# Side-chain changes in a minibinder against a Chryseobacterium cysteine hydrolase

The starting design was an 86-residue minibinder set against a YiiX/YebB-like N1pC/P60 family cysteine hydrolase from Chryseobacterium.

Target sequence: MLQKDKTGVFVLHAAPKGGSQKQNLDEFLKDQANDGQKVMVYRLKPEFQNTIPDAIEKANAMLGKPYNFNYILDENSYYCSDYIERSFRENHIFKLEPMTFVDPKTGKTNAFWEEFYTKKNLKVPEGEPGCNPNGLAASDKIQHIKEL

Starting design: NDTIELLERYRLGNNFYLEFLRQNGRYFVRVIMILDPDTGEQFYVDIDLPPDLTEEEAKKKARDYAEELKEIYPNFFNASRFVILV

Computed backbone of the complex, before any changes:
Amino acid sequence: MLQKDKTGVFVLHAAPKGGSQKQNLDEFLKDQANDGQKVMVYRLKPEFQNTIPDAIEKANAMLGKPYNFNYILDENSYYCSDYIERSFRENHIFKLEPMTFVDPKTGKTNAFWEEFYTKKNLKVPEGEPGCNPNGLAASDKIQHIKEL
Amino acid sequence: NDTIELLERYRLGNNFYLEFLRQNGRYFVRVIMILDPDTGEQFYVDIDLPPDLTEEEAKKKARDYAEELKEIYPNFFNASRFVILV
């Protein structure tokens, strides 16, 4: 969530480095450029912009938590798109969807995910609720602005 | 030679990448999740490529696999970062 206030321009987000955090925009953009990641910017459609104060309150309350590396929804850790969806959840801006780890070409879970969850002594969370950047971008309550 | 040689590296996502590797005349890929960027702690899985490939054939398969992962696992291997103005 990109936020401007009287002290500067910040991004409220979750990342592997630092977990859920409030980061200076210039530092955030440098990190994304160093990782070779495109930044896709959106805004709420006008009729939903009244949900912003609640989303900011929720986002601030979720700061300082570790990153969720296993993608199983949790109250004490967040992954990138999870943090955003969670901030707006009570206002129904985004949707959770069943996750799949199945490779459509083989009908089986990819070996990377099988070994990952096996080593954590967990079942692969097939069909469990989750989200991702493409799923967030598909919301009918937002509009694309630009790529950074 | 038992040394693992890094031939090429592909970014899959924020904390994921794939390496195309050679050891003892065999080609394989390593799929990597970075767990701690500051210490370099990581989780990885090595996946063998078919035998009897030339280096160029094996490199093509490694690159194609990296692109496939990004296509079929968007939760994990999506290169774009979602930002919303508030």
């Amino acid at each position: 969530m990109l936020q401007k206030d009287k002290t500067g321009v910040f991004v409220l987000h979750a990342a592997p480095k630092g977990g859920s955090q409030k980061q200076n925009l210039d530092e955030f953009l440098k990190d994304q450029a160093n990782d070779g990641q495109k930044v896709m910017v959106y805004r709420l459609k006008p009729e939903f912009q009244n949900t912003i104060p609640d989303a900011i309150e929720k986002a601030n309350a979720m700061l300082g938590k570790p990153y969720n590396f296993n993608y199983i929804l949790d109250e004490n850790s967040y992954y990138c798109s999870d943090y955003i969806e969670r901030s707006f959840r009570e206002n129904h801006i985004f949707k959770l969807e069943p996750m799949t780890f199945v490779d459509p070409k083989t009908g089986k879970t990819n070996a990377f995910w099988e070994e990952f969850y096996t080593k954590k002594n967990l079942k692969v969370p097939e069909g469990e609720p989750g989200c991702n950047p493409n799923g967030l971008a598909a919301s009918d309550k937002i509009q694309h602005i630009k790529e950074l | 030679n038992d040394t693992i040689e890094l031939l090429e590296r592909y970014r899959l996502g924020n904390n994921f990448y794939l390496e195309f590797l050679r050891q003892n005349g065999r080609y394989f890929v390593r799929v990597i999740m970075i767990l701690d960027p500051d210490t370099g702690e990581q989780f990885y899985v090595d996946i063998d490529l078919p035998p009897d490939l030339t280096e160029e054939e094996a490199k093509k398969k490694a690159r194609d696999y990296a692109e496939e992962l990004k296509e079929i696992y968007p939760n994990f291997f999506n290169a774009s970062r979602f930002v919303i103005l508030v």

The binder's tail, Ala79 to Val86, paired its backbone with target Lys38, Met40, Tyr42 and Leu2, and placed Phe82 in a hydrophobic pocket. The binder's sheet and the loop before its tail covered an aromatic patch around target Phe112, Trp113 and Phe116.

All structures and outcomes here were computed, not measured, and real binding may differ. Each round changed the running best, and changes were carried forward only where stated.

## Round 1: isoleucine in place of Phe16

Isoleucine at position 16 was predicted to be unfavorable for binding. From the binder's second strand, phenylalanine had rested against target Phe112 and Trp113, whereas isoleucine found no lasting partner. The shorter, branched side chain probably could not reach those rings.

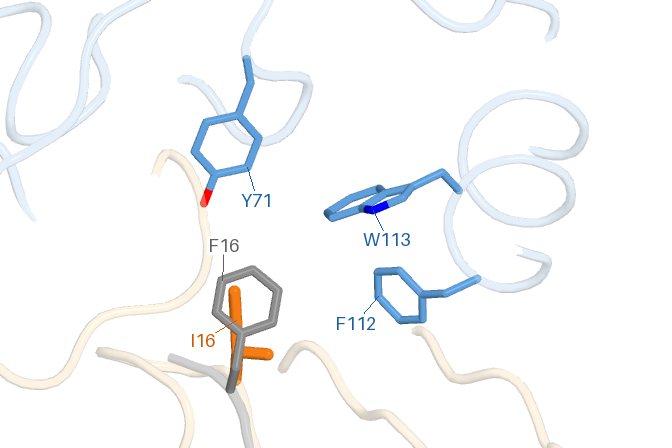
Isoleucine (orange) in place of Phe16 (gray), with target Tyr71, Phe112 and Trp113 (blue). Dashes in these pictures mark polar contacts in a single prediction; the discussion ignores those that don't recur across predictions.

## Round 2: isoleucine in place of Leu69

The Ile69 variant's modelled interaction kept the strength of the running best. Leucine, on the binder's helix, had only grazed target Asn110, so little seemed to be lost when isoleucine made no consistent contact.

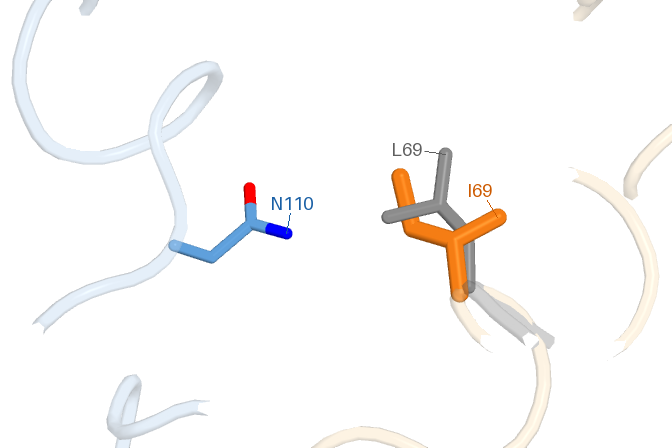
Isoleucine in place of Leu69, with target Asn110.

## Round 3: methionine in place of Phe16, tryptophan in place of Phe76, tyrosine in place of Ala79

The predicted effect of these three changes on binding was negative. Met16 kept target Phe112 but lost Trp113. In the binder's loop, Trp76 kept target Trp113 but lost Tyr71 and Phe101, while Tyr79 gave up backbone hydrogen bonds to target Gln37 and Lys38. Any of these losses could have contributed.

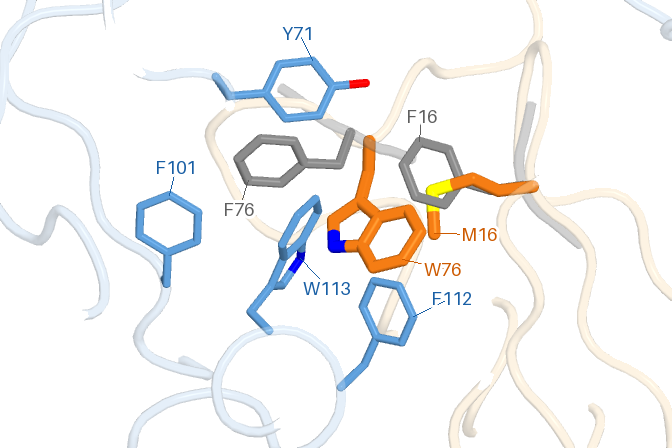
Tryptophan in place of Phe76 and methionine in place of Phe16, with target Tyr71, Phe101, Phe112 and Trp113.

## Round 4: alanine in place of Leu69, glutamine in place of Ala79, lysine in place of Arg81

This variant's computed binding paralleled that of the running best. On the tail strand, Lys81 lacked arginine's hydrogen bonds to target His13 and Gln32 but still lay along Phe28, Gln32 and Cys80. Binder Gln79 and Lys81 both preserved the backbone pairing, which may have mattered more, and Ala69 had no regular partner.

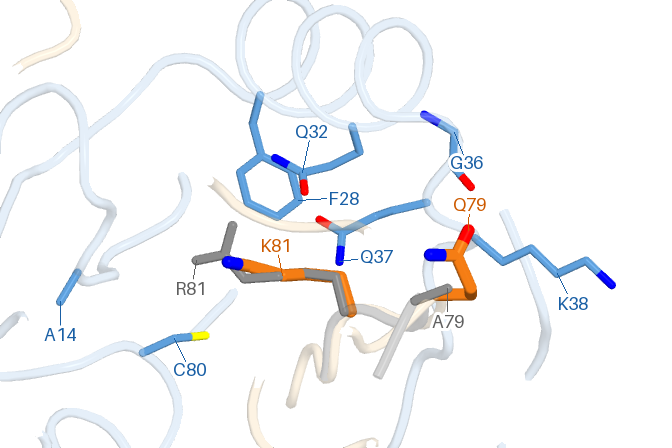
Lysine in place of Arg81 and glutamine in place of Ala79, with target Phe28, Gln32, Lys38 and Cys80.

## Round 5: leucine in place of Ile84

If tested, the Leu84 variant was expected to come out level with the running best. This tail residue traded target Met1 and Leu44 for Tyr42 and Phe94, keeping Arg43, Phe88 and the backbone bond to Leu2. One set of hydrophobic neighbors apparently served as well as the other.

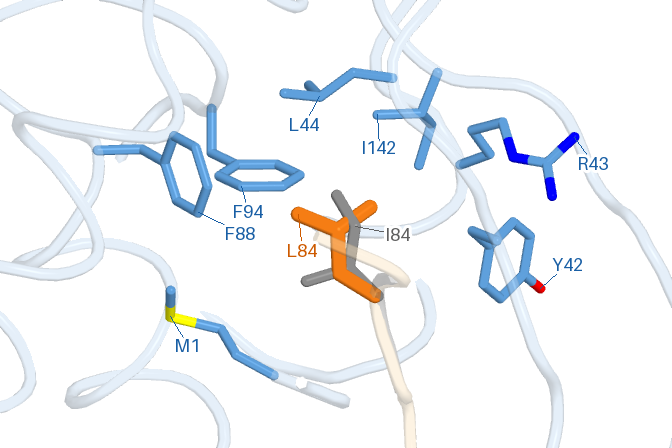
Leucine in place of binder Ile84, with target Met1, Tyr42, Leu44, Phe88 and Phe94.

## Round 6: tryptophan in place of Phe76

Tryptophan alone at position 76 was unfavorable for predicted binding. It retained target Tyr71, Phe101 and Trp113, adding Met99 and a hydrogen bond to the Thr100 backbone. However, binder Met33 left target Phe112 and Trp113, and binder Arg81 lost its hydrogen bond to target Gln32. Accommodating the larger ring may have cost more than it gained.

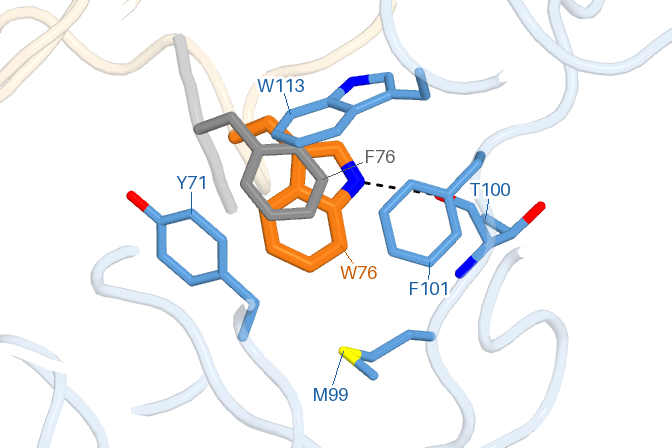
Tryptophan in place of Phe76, with target Tyr71, Met99, Thr100, Phe101 and Trp113.

## Round 7: lysine in place of Leu35

The Lys35 variant's predicted interaction gained strength over the running best, and the change was carried forward. Like leucine, this third-strand lysine lay against target Phe69, presumably through its hydrocarbon stem.

The differences arose elsewhere. Binder Phe43, Tyr44 and Val45 gained contacts with target Lys120, Lys119 and Phe116 respectively, while binder Phe16 and Met33 lost some aromatic packing. The sheet may have settled better against the target helix, though the local contact did not explain why.

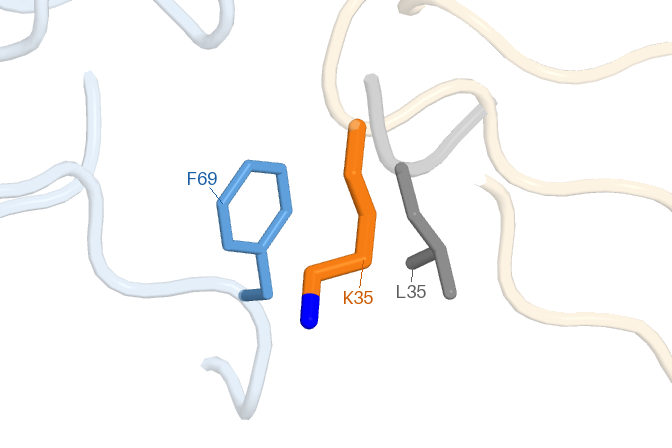
Lysine in place of Leu35, with target Phe69.

## Round 8: lysine in place of Pro37, lysine in place of Leu69, proline in place of Phe82

This variant's modelled binding fell far short of the running best, and the binder shifted position. Lys37, in a loop, and Lys69 formed salt bridges with target Asp35 and Asp103 respectively. Pro82 left the pocket lined by target Tyr42, Ile84, Phe94, Pro133, Leu136, Ala137 and Ile142. Emptying it was a likely cause, although the change was not isolated.

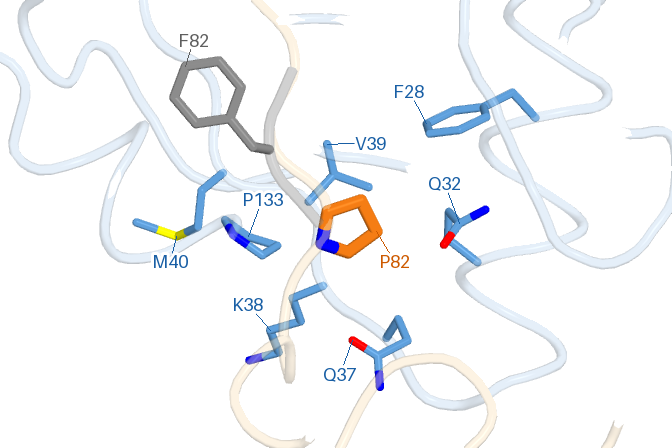
Proline in place of Phe82, with target Gln32, Gln37, Met40 and Pro133.

## Round 9: tyrosine in place of Arg11

Tyrosine at position 11 was expected to finish level with the running best. On the first strand, it kept arginine's hydrogen bond to the target Asp35 backbone and exchanged one to Asn34 for one to Gln37. A positive charge seemed unnecessary here.

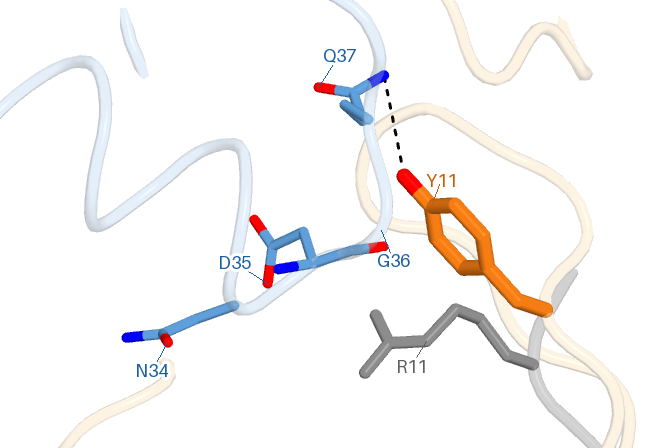
Tyrosine in place of Arg11, with target Asn34, Asp35 and Gln37.

## Round 10: arginine in place of Tyr73

Arginine at position 73 was computed to be unfavorable for binding. The loop tyrosine had nestled against target Phe101, Asn110 and Trp113 and hydrogen-bonded to the backbones of the first two. Arginine met only target Thr100, suggesting that the site suited a rigid ring with a polar tip.

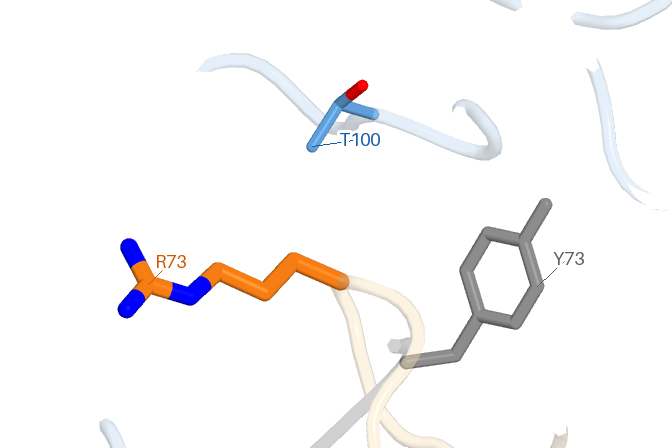
Arginine in place of Tyr73, with target Thr100 and the old binder overlaid on the new pose.

## Round 11: phenylalanine in place of Ile47

The Phe47 variant's predicted interaction lost strength against the running best. From the fourth strand, the ring reached target Phe112 as well as isoleucine's partner Ala111, but binder Val45 lost target Phe116. Crowding was possible, although the contacts, which included other gains, gave no clear explanation.

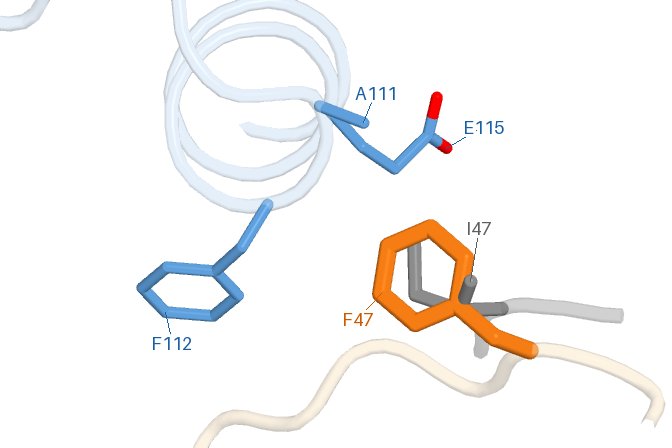
Phenylalanine in place of Ile47, with target Ala111, Phe112 and Glu115.

## Round 12: phenylalanine in place of Ile34, isoleucine in place of Phe77, serine in place of Phe82

The computed effect of these changes on binding was strongly negative, and the binder could not be placed reliably. Its strand residue Ile34 and loop residue Phe77 had only brushed the target, whereas Phe82 had filled the pocket. Small, polar serine was therefore the main suspect, though the other changes could have disturbed the fold.

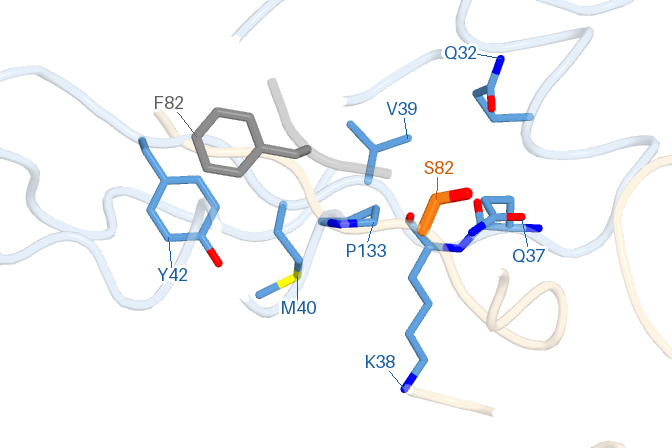
Serine in place of Phe82, overlaid on the earlier design's pose, with target Met40, Tyr42 and Pro133.

## Round 13: glutamate in place of Met33, lysine in place of Arg81, leucine in place of Ile84

This variant's predicted binding outperformed the running best, and all three changes were carried forward. On the third strand, methionine had touched target Phe69 and Phe116. Glutamate lay against target Phe69 and Tyr71 and hydrogen-bonded to the latter, whose hydroxyl is a natural partner for a carboxylate. Binder Asp36 also gained contact with target Lys17.

Binder Lys81 and Leu84 sat as they had in rounds 4 and 5. Those neutral results pointed toward Glu33, but it was never tried alone, so the gain belonged to the combination.

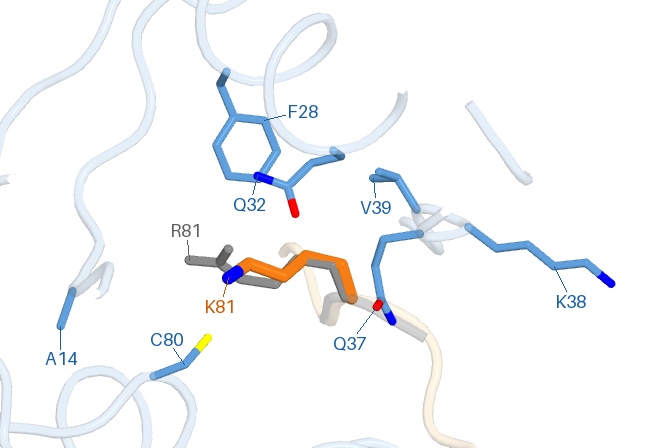
Lysine in place of Arg81, with target Phe28, Gln32, Val39 and Cys80.

## Round 14: lysine in place of Arg22, leucine in place of Phe76, asparagine in place of Ala79

If tested, this combination was expected to come out behind the running best. Position 22, on the second strand, had no lasting target contact in either form. Leu76 kept target Trp113 but lost Tyr71, and Asn79 traded target Gln37 and Pro133 for a backbone bond to Lys38. Either loop change could have been responsible.

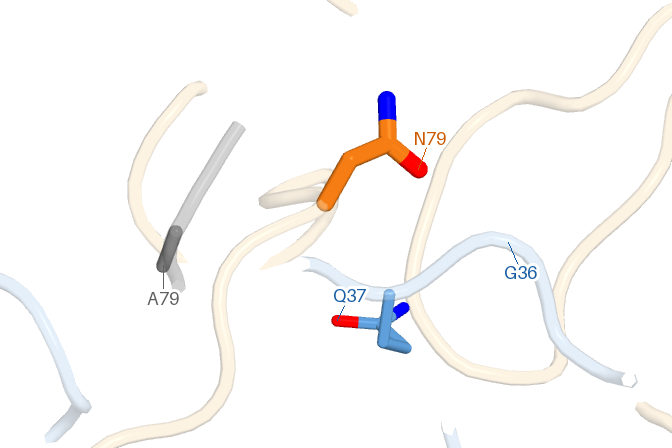
Asparagine in place of Ala79, with target Gly36 and Gln37 and the old binder overlaid on the new pose.

## Round 15: lysine in place of Arg11

Lysine at position 11 was neutral for predicted binding. It held the hydrogen bond to the target Asp35 backbone and dropped those to Gly36 and Gln37, which apparently added little.

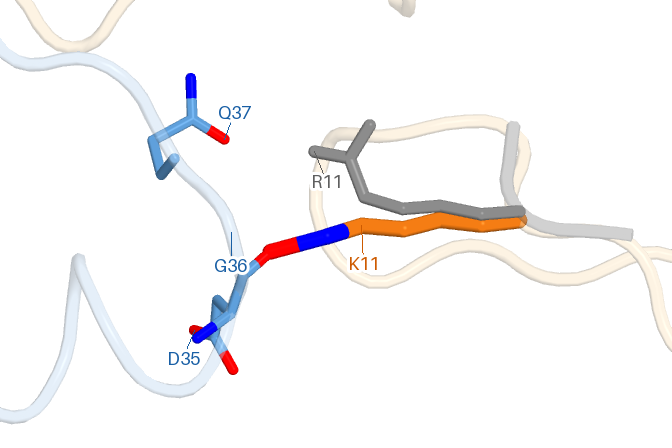
Lysine in place of Arg11, with target Asp35, Gly36 and Gln37.

## Round 16: lysine in place of Leu69, tyrosine in place of Phe76, tyrosine in place of Leu85

This variant's modelled interaction lost a great deal of strength against the running best. Lys69 added a hydrogen bond to target Asn110, Tyr76 exchanged target Tyr71 for Phe101, and Tyr85, in the tail, kept target Leu2 but lost Val41. All three made hydrophobic positions more polar, but the modest contact differences did not explain so large a drop.

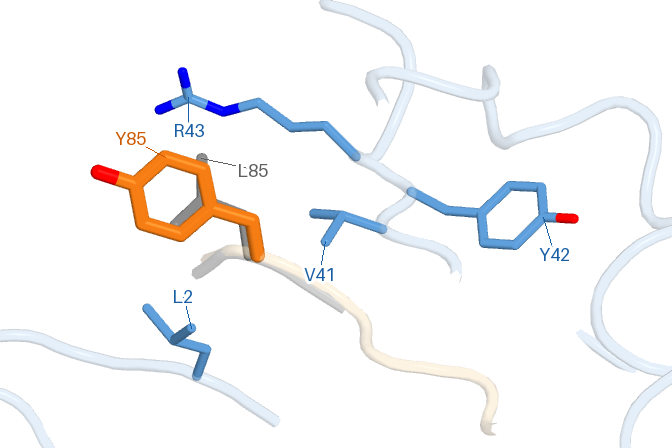
Tyrosine in place of Leu85, with target Leu2, Val41 and Tyr42.

## Round 17: tyrosine in place of Val86

The predicted effect of tyrosine at position 86 on binding was strongly negative. The terminal valine had tucked among target Met1, Gln3, Ile52 and Ile56. Tyrosine lost Met1 and the backbone pairing with target Leu2, though it still hydrogen-bonded there. Binder Phe82 also lost target Pro133, so the bulky ring may have displaced the tail.

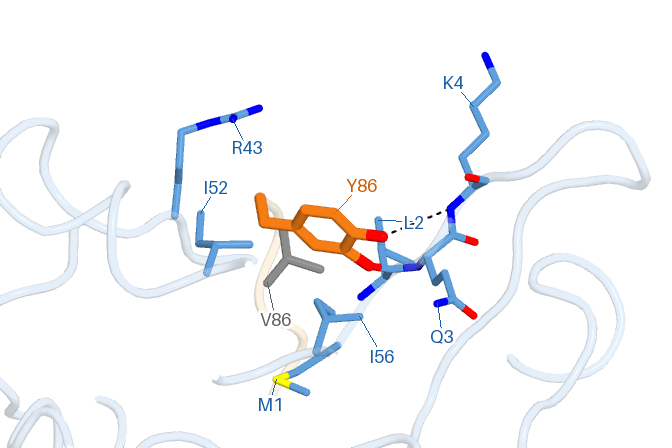
Tyrosine in place of Val86, with target Met1, Leu2, Ile52 and Ile56.

## The final design and what the predictions favored

The best design came from round 13 and carried Glu33, Lys35, Lys81 and Leu84. Its predicted binding was far better than the start's, with a confidently modelled interface.

Final design: NDTIELLERYRLGNNFYLEFLRQNGRYFVRVIEIKDPDTGEQFYVDIDLPPDLTEEEAKKKARDYAEELKEIYPNFFNASKFVLLV

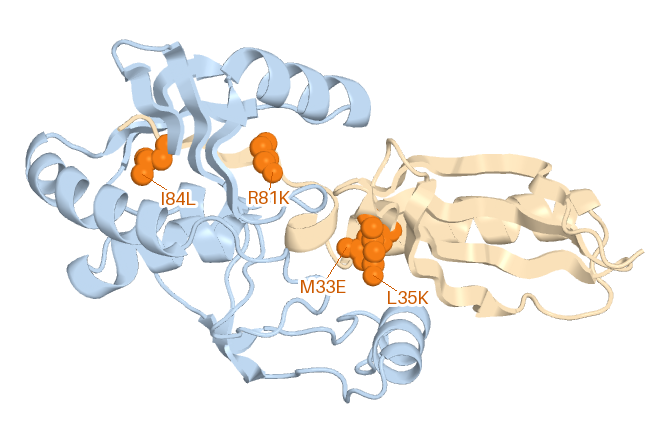
The final complex, with the target pale blue, the binder pale orange and side chains differing from the start as orange spheres.

The predictions favored a binder tail that paired with the target's strands, with phenylalanine at 82 filling the hydrophobic pocket and compact aliphatic residues from 83 to 86. Position 84 accepted leucine or isoleucine, and 81 accepted arginine or lysine. Against the target's aromatic patch, they favored binder Phe16, Tyr73 and Phe76. Near target Phe69 and Tyr71, they favored flexible side chains with charged tips: Lys35 and, within its combination, Glu33. Binder position 11 tolerated all three hydrogen-bond donors tried.

The predictions disfavored extra bulk at binder positions 47, 76 and especially 86, and loss of the ring at 16 or 73. Every variant that replaced Phe82, or put lysine at 69 or tyrosine at 85, fared far worse, although those changes always came with others.